Editing a nanobody against rat profilin-3

The surface this nanobody covers on rat profilin-3 is formed by a helix near each end of the chain, together with neighbouring loops. It mixes hydrophobic side chains with charged ones.

The target sequence: MGDWKGYISAVLRDQRIDDVAIVGHSDNRCVWASRPGGLLAAISPQEVGVLTGPDRHTFLQTGLSVAGRRCCVIRDYLLAEGDGVLDARTKGLDGRAICVGHTPRALLVLMGRRGVHGGILNKTVHDLIGGLREQCS

The starting nanobody: ELQLVESGGGLVQAGGSLTVSCAASGFTSDALRMHWSRQAPGKERELVATIYMFGGTKYADTVKGRFTISRDNAKNTLYLQMNSLKPEDTAMYYCARVEGVNPDGDYWGQGTQVTVSG

Co-folded model of the target and the binder:
């Protein structure tokens, strides 16, 4: 189990990233680490269950919640071998890009600052989960 | 000031071994990744080896099994152990540190020359 505090700090050095959380999805479905005072600290076990659950279709129609905020799902390859990323955007007044990456140990969740393009987050999450997955080898 | 300084390059015969080092100053120990890249005359810079924050490693196919990346956080130093060297490994070797997640934030050293004869 690495030092997630240092990891969170390093990710947040990128000014385009507003928030980041490391979230368990198997044996402990809670937030392991997040930005202090950040919104993603509020991700719940129920939300993790929806994100990682077998129903990959309902939320494409109805959206899902992340940290209590309703989101539209843009594309879902979270559980797809060779990808591992889900792209979403919050609904309402503050339309923020949200990107979720899957690793065997945990989910990596990023939220962009206002105006940040979801493609930037997608590329970033792919890079980060690549590094995290190499740790398991 | 933030600096990366490579050392340990030199002339070595084919089949030989060499370790290059990269001393970091002014940085924290929290880089998401560091890597070695190389550039041979007339060629583009090539990623050689990467080490991630929690110890994972990745290698270019051309060096797998022969090169080992490692680091010593107490010394703020990154290493590349190169074994079974070939003339094709001749290049300027660069250390790099990725700050944050944006490649535009990379810090690079000035490089150390490795020349493999024979």
């Amino acid at each position: 189990m690495g030092d997630w505090k240092g990891y969170i700090s390093a990710v947040l050095r990128d000014q385009r990233i507003d928030d980041v959380a490391i979230v368990g999805h198997s044996d402990n479905r809670c937030v392991w680490a997040s930005r202090p005072g950040g919104l993603l600290a509020a991700i719940s076990p129920q939300e993790v269950g929806v994100l990682t659950g077998p129903d990959r279709h309902t939320f494409l129609q109805t959206g899902l919640s992340v940290a209590g905020r309703r989101c539209c799902v843009i594309r879902d390859y979270l559980l797809a071998e060779g990808d591992g990323v889900l792209d979403a955007r919050t609904k309402g007044l503050d339309g923020r890009a949200i990107c979720v990456g899957h690793t065997p140990r945990a989910l990596l969740v990023l939220m962009g600052r206002r105006g940040v393009h979801g493609g930037i987050l997608n590329k970033t999450v792919h890079d980060l989960i690549g590094g995290l997955r190499e740790q398991c080898s | 000031e933030l600096q990366l300084v490579e050392s340990g390059g030199g002339l070595v015969q084919a089949g030989g071994s060499l370790t290059v080092s990269c001393a970091a100053s002014g940085f924290t120990s929290d880089a998401l990744r560091m890597h070695w890249s190389r550039q041979a005359p007339g060629k583009e810079r090539e990623l050689v080896a990467t080490i991630y924050m929690f110890g994972g490693t990745k290698y270019a196919d051309t060096v797998k099994g022969r090169f080992t990346i490692s680091r010593d956080n107490a010394k703020n130093t990154l290493y590349l152990q190169m074994n079974s060297l070939k003339p094709e490994d001749t290049a300027m070797y660069y250390c790099a540190r990725v700050e944050g997640v944006n490649p535009d934030g990379d810090y690079w050293g000035q490089g150390t020359q490795v020349t493999v004869s024979g």

All the structures and binding outcomes here are computed, and none is measured. Numbering runs sequentially along each chain, without an antibody scheme. Edited residues always belong to the binder. Each trial is compared with the reference, the best design so far, and its edits carry forward only if it becomes the new reference.

In trial 1, Met53 of CDR2 rests against target Gly6 and Tyr7, Gly56 grazes target Glu134 and Gln135, and Val101 of CDR3 meets target Asp14, Thr124 and Leu128. Should we worry that Met53→Arg + Gly56→Tyr + Val101→Ile might harm binding?

Result: Yes, binding is predicted to worsen greatly, and no reliable pose emerges. Added bulk, or a charge beside target Tyr7, may be responsible.

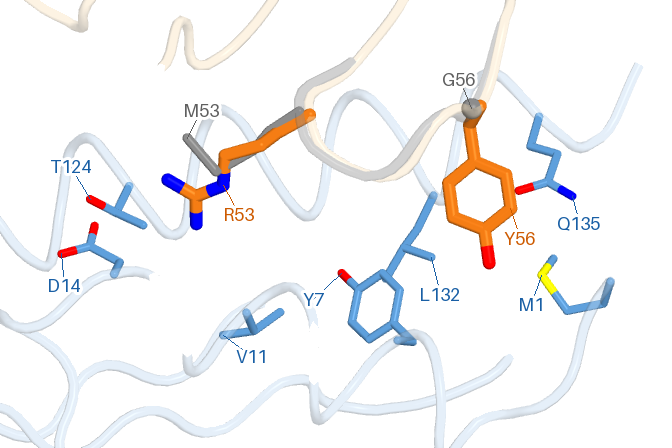
Gly56→Tyr and Met53→Arg near target Tyr7 and Gln135, with the old binder overlaid on the new pose, old side chains gray, new ones orange and target residues blue. Only one of the repeated predictions is pictured each time, with dashes for its possible hydrogen bonds; some don't hold up in repeat predictions, and the text doesn't count them.

Trial 2 is Leu32→Met + Gly100→Trp + Asn102→Gly. Leu32 of CDR1 lies against target Tyr7, Ala10, Val11 and Leu128. In CDR3, Gly100 skims target Ala10, Arg13 and Asp14, and Asn102 meets target Arg16. Does binding drop?

Result: Yes, predicted binding drops sharply, leaving the binder's placement uncertain. Tryptophan may not fit where glycine lies so close to the target.

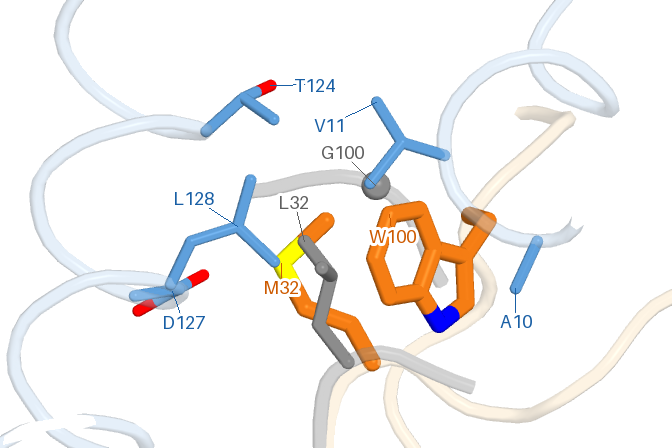
Leu32→Met and Gly100→Trp, overlaid in the new pose near target Ala10, Val11 and Leu128.

Trial 3 edits only CDR3. Glu99 forms a salt bridge with target Arg13, Val101 touches target Asp14, Thr124 and Leu128, and Gly105 has no lasting contact. Is Glu99→Leu + Val101→Pro + Gly105→Asp positive, negative or null for affinity?

Result: Positive, by prediction, and this becomes the reference. Leu99 makes a backbone hydrogen bond to target Arg13, which Asp105 just brushes. Pro101 keeps valine's partners and adds target Val11, which binder Leu32 gives up. Proline's ring may stiffen the loop while fitting the hydrophobic patch, though no edit can be credited alone.

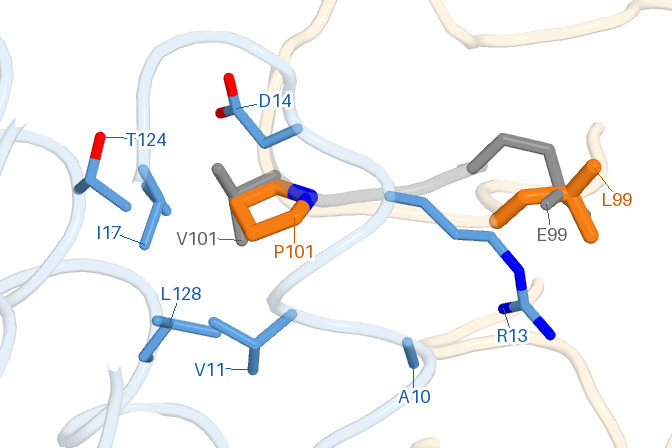
Val101→Pro and Glu99→Leu beside target Val11, Arg13, Thr124 and Leu128.

For trial 4, Asp30 of CDR1 has a backbone hydrogen bond to target Arg13. Arg33, initially paired with target Asp127, now has no steady partner, nor does Asp106 of CDR3. Is Asp30→Asn + Arg33→Ser + Asp106→Thr tolerated without loss of affinity?

Result: Probably not, though the predicted loss is uncertain. Asn30 only grazes target Gly6 and Ala10. Binder Leu99 loses its bond to target Arg13 and binder Asn102 leaves target Arg16, suggesting an indirect shift of CDR3.

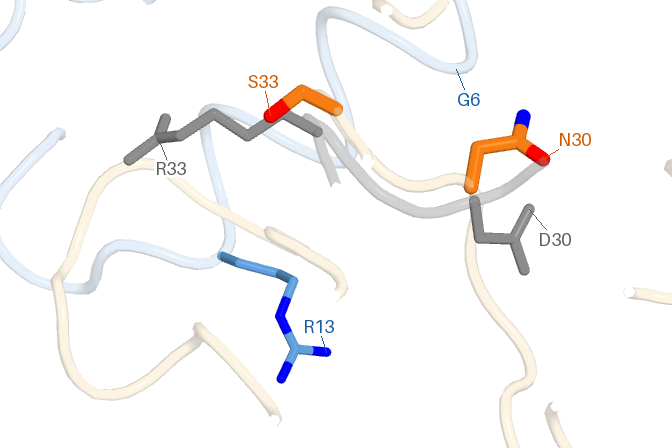
Asp30→Asn and Arg33→Ser with target Gly6 and Arg13.

In trial 5, Phe54 of CDR2 nestles among target Gly2, Asp3, Trp4, Tyr7 and Gln135. In CDR3, Pro103 has no stable contact and Asp105 brushes target Arg13. Is there reason to fear Phe54→Leu + Pro103→Gln + Asp105→Glu?

Result: No, it is expected to enhance binding, and it becomes the reference. Leu54 still meets target Asp3, Trp4 and Tyr7 and keeps a backbone bond to Gln135, while Glu105 has no steady partner. Gln103 hydrogen-bonds to the backbone of target Arg13, and binder Asn102 gains bonds to target Asp14 and Lys123. These polar links may offset reduced packing at positions 54 and 101.

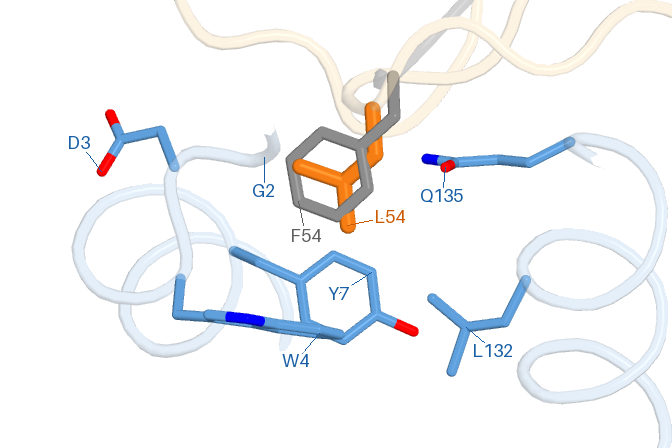
Phe54→Leu beside target Asp3, Trp4, Tyr7 and Gln135.

Judge trial 6, Leu32→Phe + Met53→Phe + Pro101→Arg. Leu32 touches target Tyr7, Ala10 and Leu128, Met53 touches target Gly6, Tyr7 and Ala10, and Pro101 sits on target Val11 and Thr124. Does binding drop?

Result: Yes, modelled binding falls steeply, with no dependable pose. The rings may crowd the target's first helix, and arginine seems ill suited to a largely nonpolar spot.

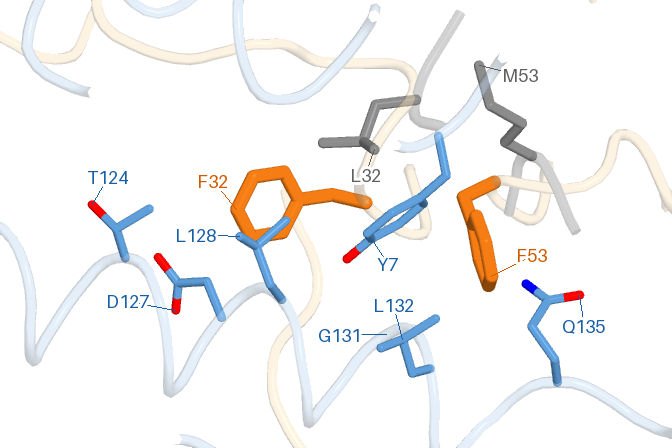
Met53→Phe and Leu32→Phe with target Tyr7, Leu128 and Leu132.

In trial 7, Met34 of CDR1 makes no lasting contact, Leu54 meets target Asp3, Trp4 and Tyr7, and Gly100 skims target Ala10 and Arg13. Would you rate Met34→Ser + Leu54→Phe + Gly100→Ser positive, negative or null?

Result: Null, most likely, as predicted binding is about the same and the reference stays. Phe54 adds packing against target Gly2 and Gln135, Ser100 leans on target Arg13, and Ser34 remains out of contact. Binder Asp30 loses a salt bridge to target Arg13, so gains and losses may cancel.

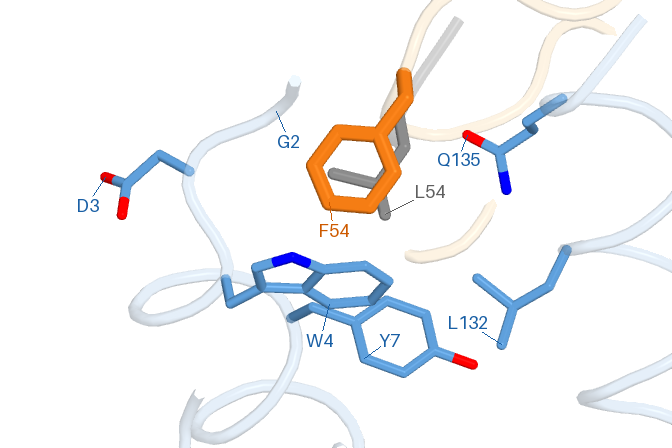
Leu54→Phe among target Gly2, Trp4, Tyr7 and Gln135.

Trial 8 restores starting residues. Leu54 lies by target Asp3, Trp4 and Tyr7, Leu99 touches and bonds to target Arg13, and Pro101 meets target Val11 and Thr124. Is Leu54→Phe + Leu99→Glu + Pro101→Val tolerated?

Result: No, much predicted affinity is lost. Glu99 regains its salt bridge to target Arg13, but binder Asp30 loses its bonds to that arginine. Val101 misses target Val11, and Phe54 lacks the backbone bond to target Gln135. Since trial 7 accommodates Phe54, the CDR3 edits are the likelier cause.

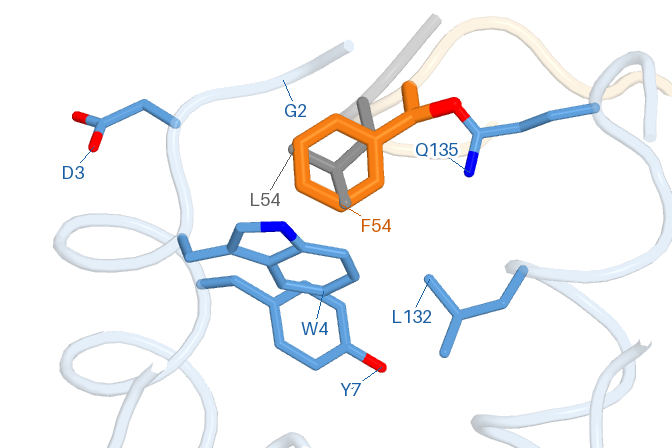
Leu54→Phe with target Trp4, Tyr7, Leu132 and Gln135.

In trial 9, Pro101 rests on target Val11 and Thr124, Asn102 hydrogen-bonds to target Asp14, Lys123 and Thr124, and Gln103 bonds to the backbone of target Arg13. Should Pro101→Val + Asn102→Ser + Gln103→Pro worry us?

Result: Yes, binding is predicted to be far weaker, and the pose is unresolved. Moving the proline while removing both amide side chains may reshape the loop and cost it hydrogen bonds.

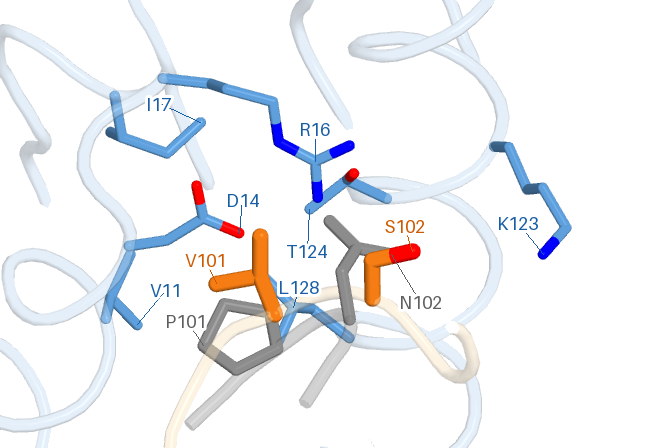
Pro101→Val and Asn102→Ser near target Val11, Asp14, Lys123 and Thr124.

Consider trial 10, Leu32→Trp + Met53→His + Gly56→Asn. Leu32 and Met53 both lie against target Tyr7 and Ala10, while Gly56 brushes target Glu134 and Gln135. Does binding fall?

Result: Yes, computed binding falls a long way, and no trustworthy pose remains. As in trial 6, rigid rings may fit this helix less well than aliphatic chains do.

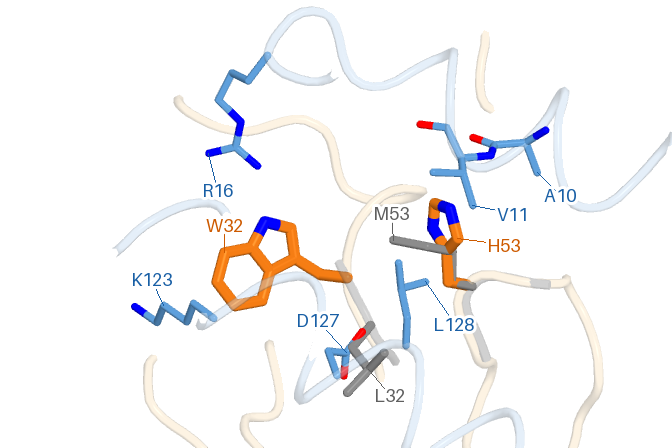
Met53→His and Leu32→Trp, overlaid in the new pose near target Ala10, Val11 and Leu128.

In trial 11, Tyr52 of CDR2 covers target Gly131 and Glu134, Gly56 grazes target Glu134 and Gln135, and Asn102 bonds to target Asp14, Lys123 and Thr124. Is Tyr52→Ala + Gly56→Tyr + Asn102→Ser positive, negative or null?

Result: Strongly negative in the prediction, without a credible pose. A glycine in a helix leaves a flat spot that a ring can cover, and alanine is probably too small to do so, though the other edits may also contribute.

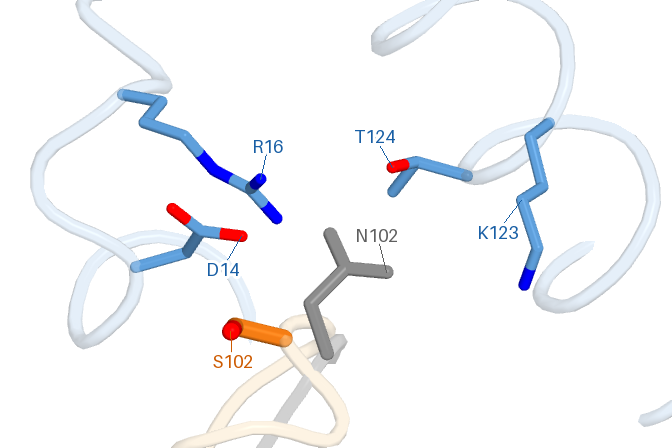
Asn102→Ser with target Asp14, Arg16, Lys123 and Thr124.

For trial 12, Leu54 touches target Asp3, Trp4 and Tyr7, Gly100 skims target Ala10 and Arg13, and Gln103 bonds to that arginine's backbone. Is Leu54→Phe + Gly100→Ser + Gln103→Pro tolerated without loss of affinity?

Result: Yes, and predicted affinity even improves, making this the reference. Ser100 settles against target Arg13 and Asp14, and Pro103 brushes target Arg16. Target Gln135 gains packing from binder Tyr52 and Phe54 and a backbone bond from Met53. Trial 7 shares two of these edits, so either Pro103 helps, perhaps by stiffening CDR3, or Ser34 masks a gain there.

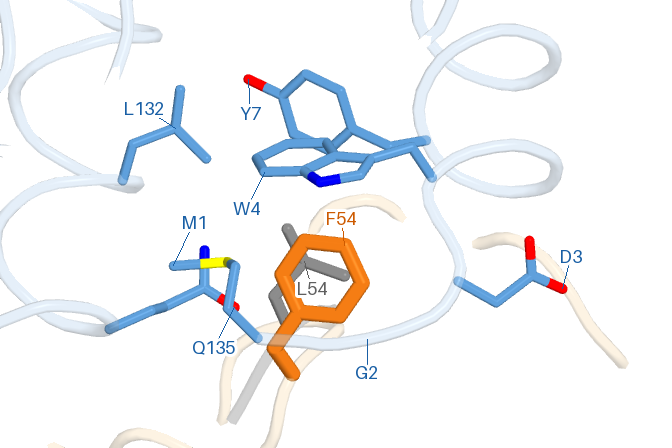
Leu54→Phe near target Asp3, Trp4, Tyr7 and Gln135.

In trial 13, Tyr52 covers target Gly131, Glu134 and Gln135, and Leu99 has its backbone bond to target Arg13. Pro101 now contacts target Val11, Asp14, Ile17, Thr124 and Leu128. Need we worry about Tyr52→Phe + Leu99→Glu + Pro101→Leu?

Result: Yes, binding is predicted to worsen severely. Leu101 retains only target Thr124 and Leu128, and Phe52 loses target Gln135. Glu99 again forms a salt bridge to target Arg13, which apparently cannot make up for the lost packing.

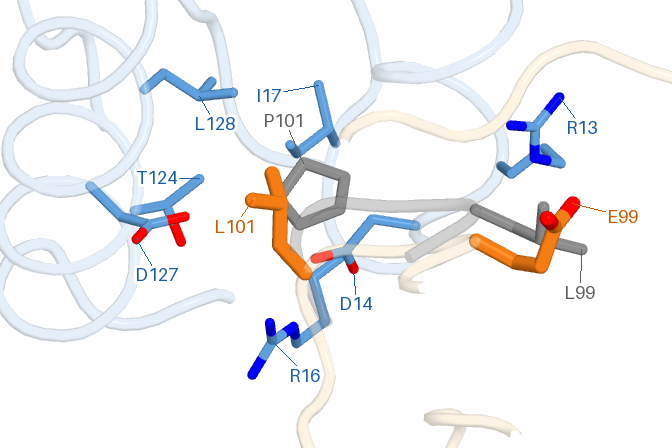
Pro101→Leu and Leu99→Glu beside target Arg13, Asp14, Thr124 and Leu128.

Trial 14 applies Asp30→Asn + Arg33→Ser + Asp106→Thr to the present reference, where Asp30 rests on target Gly6 and the other two have no steady contact. Does binding drop?

Result: No, predicted binding holds about steady, and the reference stays. Asn30 grazes target Asp3, Gly6 and Ala10. Binder Glu105 gains a salt bridge to target Arg13, perhaps balancing contacts lost at target Leu128 and Gln135. Compared with trial 4, this suggests that the effect of edits depends on the design receiving them.

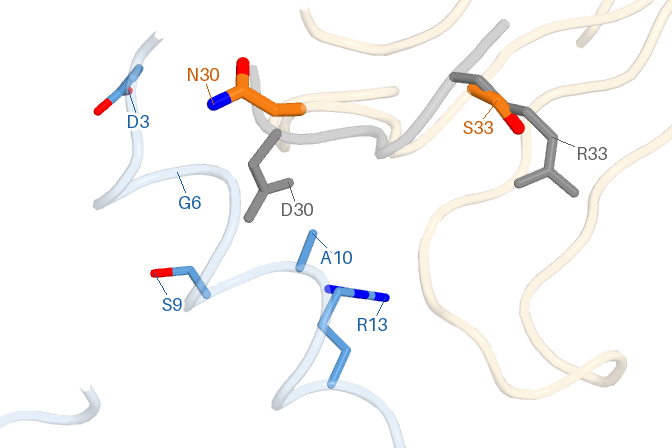
Asp30→Asn and Arg33→Ser with target Asp3, Gly6, Ala10 and Arg13.

In trial 15, Lys58 of CDR2 forms a salt bridge with target Glu134, Pro101 spans both target helices, and Asn102 meets target Asp14 and Arg16. Does Lys58→Met + Pro101→Leu + Asn102→Trp rate as positive, negative or null?

Result: Negative, by a wide predicted margin. Uncharged Met58 loses the salt bridge, Leu101 shifts to target Asp127 and Leu128, and Trp102 lies against target Gln15 and Arg16. Binder Leu32 also leaves target Tyr7, suggesting that the whole nanobody slides.

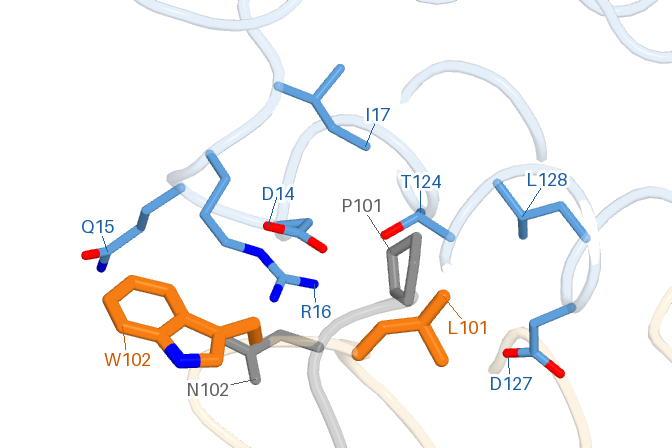
Pro101→Leu and Asn102→Trp near target Gln15, Arg16, Asp127 and Leu128.

For trial 16, Leu32 touches target Tyr7, Ala10 and Leu128, Lys58 pairs with target Glu134, and Pro101 occupies the patch around target Val11. Is Leu32→Ile + Lys58→Arg + Pro101→Lys tolerated?

Result: No, computed affinity is far lower, and the binder cannot be placed reliably. The first two edits are chemically conservative, so suspicion falls on a charged Lys101 among hydrophobic neighbours.

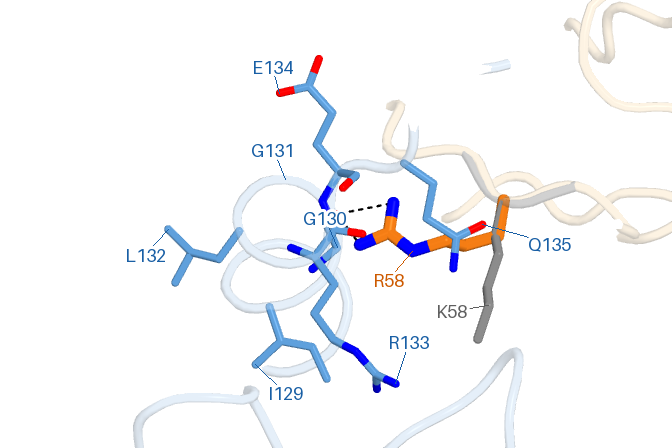
Lys58→Arg, overlaid in the new pose near target Arg133, Glu134 and Gln135.

In trial 17, Phe54 contacts target Asp3, Trp4, Tyr7 and Gln135, Lys58 pairs with target Glu134, and Pro101 sits by target Val11 and Asp14. Should we be concerned about Phe54→Thr + Lys58→Arg + Pro101→Glu?

Result: Yes, binding is predicted to weaken greatly, with no dependable contacts to explain why. Threonine may be too small to replace the ring, and glutamate may repel target Asp14.

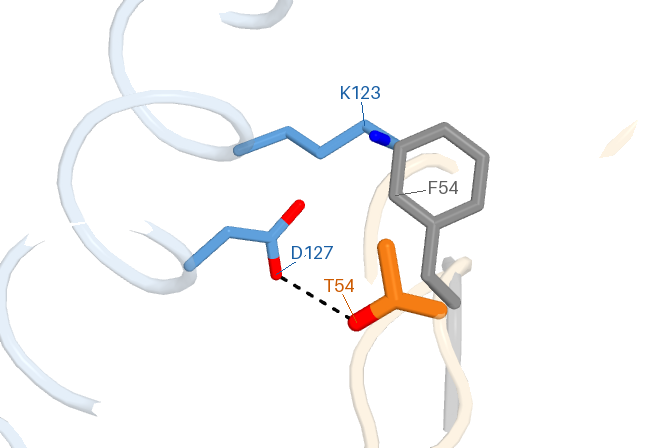
Phe54→Thr, overlaid in the new pose near target Lys123 and Asp127.

The best design comes from trial 12 and differs from the start by Glu99→Leu + Gly100→Ser + Val101→Pro + Gly105→Glu, all in CDR3. It is predicted to bind far better than the start, with a confidently modelled interface.

Its sequence: ELQLVESGGGLVQAGGSLTVSCAASGFTSDALRMHWSRQAPGKERELVATIYMFGGTKYADTVKGRFTISRDNAKNTLYLQMNSLKPEDTAMYYCARVLSPNPDEDYWGQGTQVTVSG

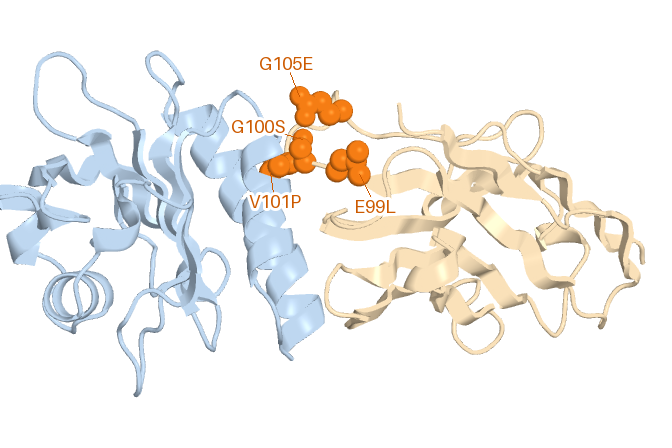
The whole final complex, with the target pale blue, the binder pale orange and side chains that differ from the start as orange spheres.

What, then, does this target want from a binder? The predictions favor a compact, nonpolar proline at 101, reaching target Val11, Ile17, Thr124 and Leu128. Around it they favor Leu99 with its backbone bond to target Arg13, a small serine at 100, and a polar asparagine at 102 beside target Asp14 and Arg16. Pro103 and Glu105 are retained, though direct contacts do not explain their value.

In the other loops, the predictions favor aliphatic Leu32 and Met53 against target Tyr7, a ring at 52 over target Gly131, phenylalanine or leucine at 54 beside target Trp4, and Lys58 opposite target Glu134. They disfavor designs that replace Pro101, put rings at 32 and 53, enlarge Gly56, or bring back Glu99 despite its salt bridge. Because the edits always come in groups, each of these preferences remains an inference.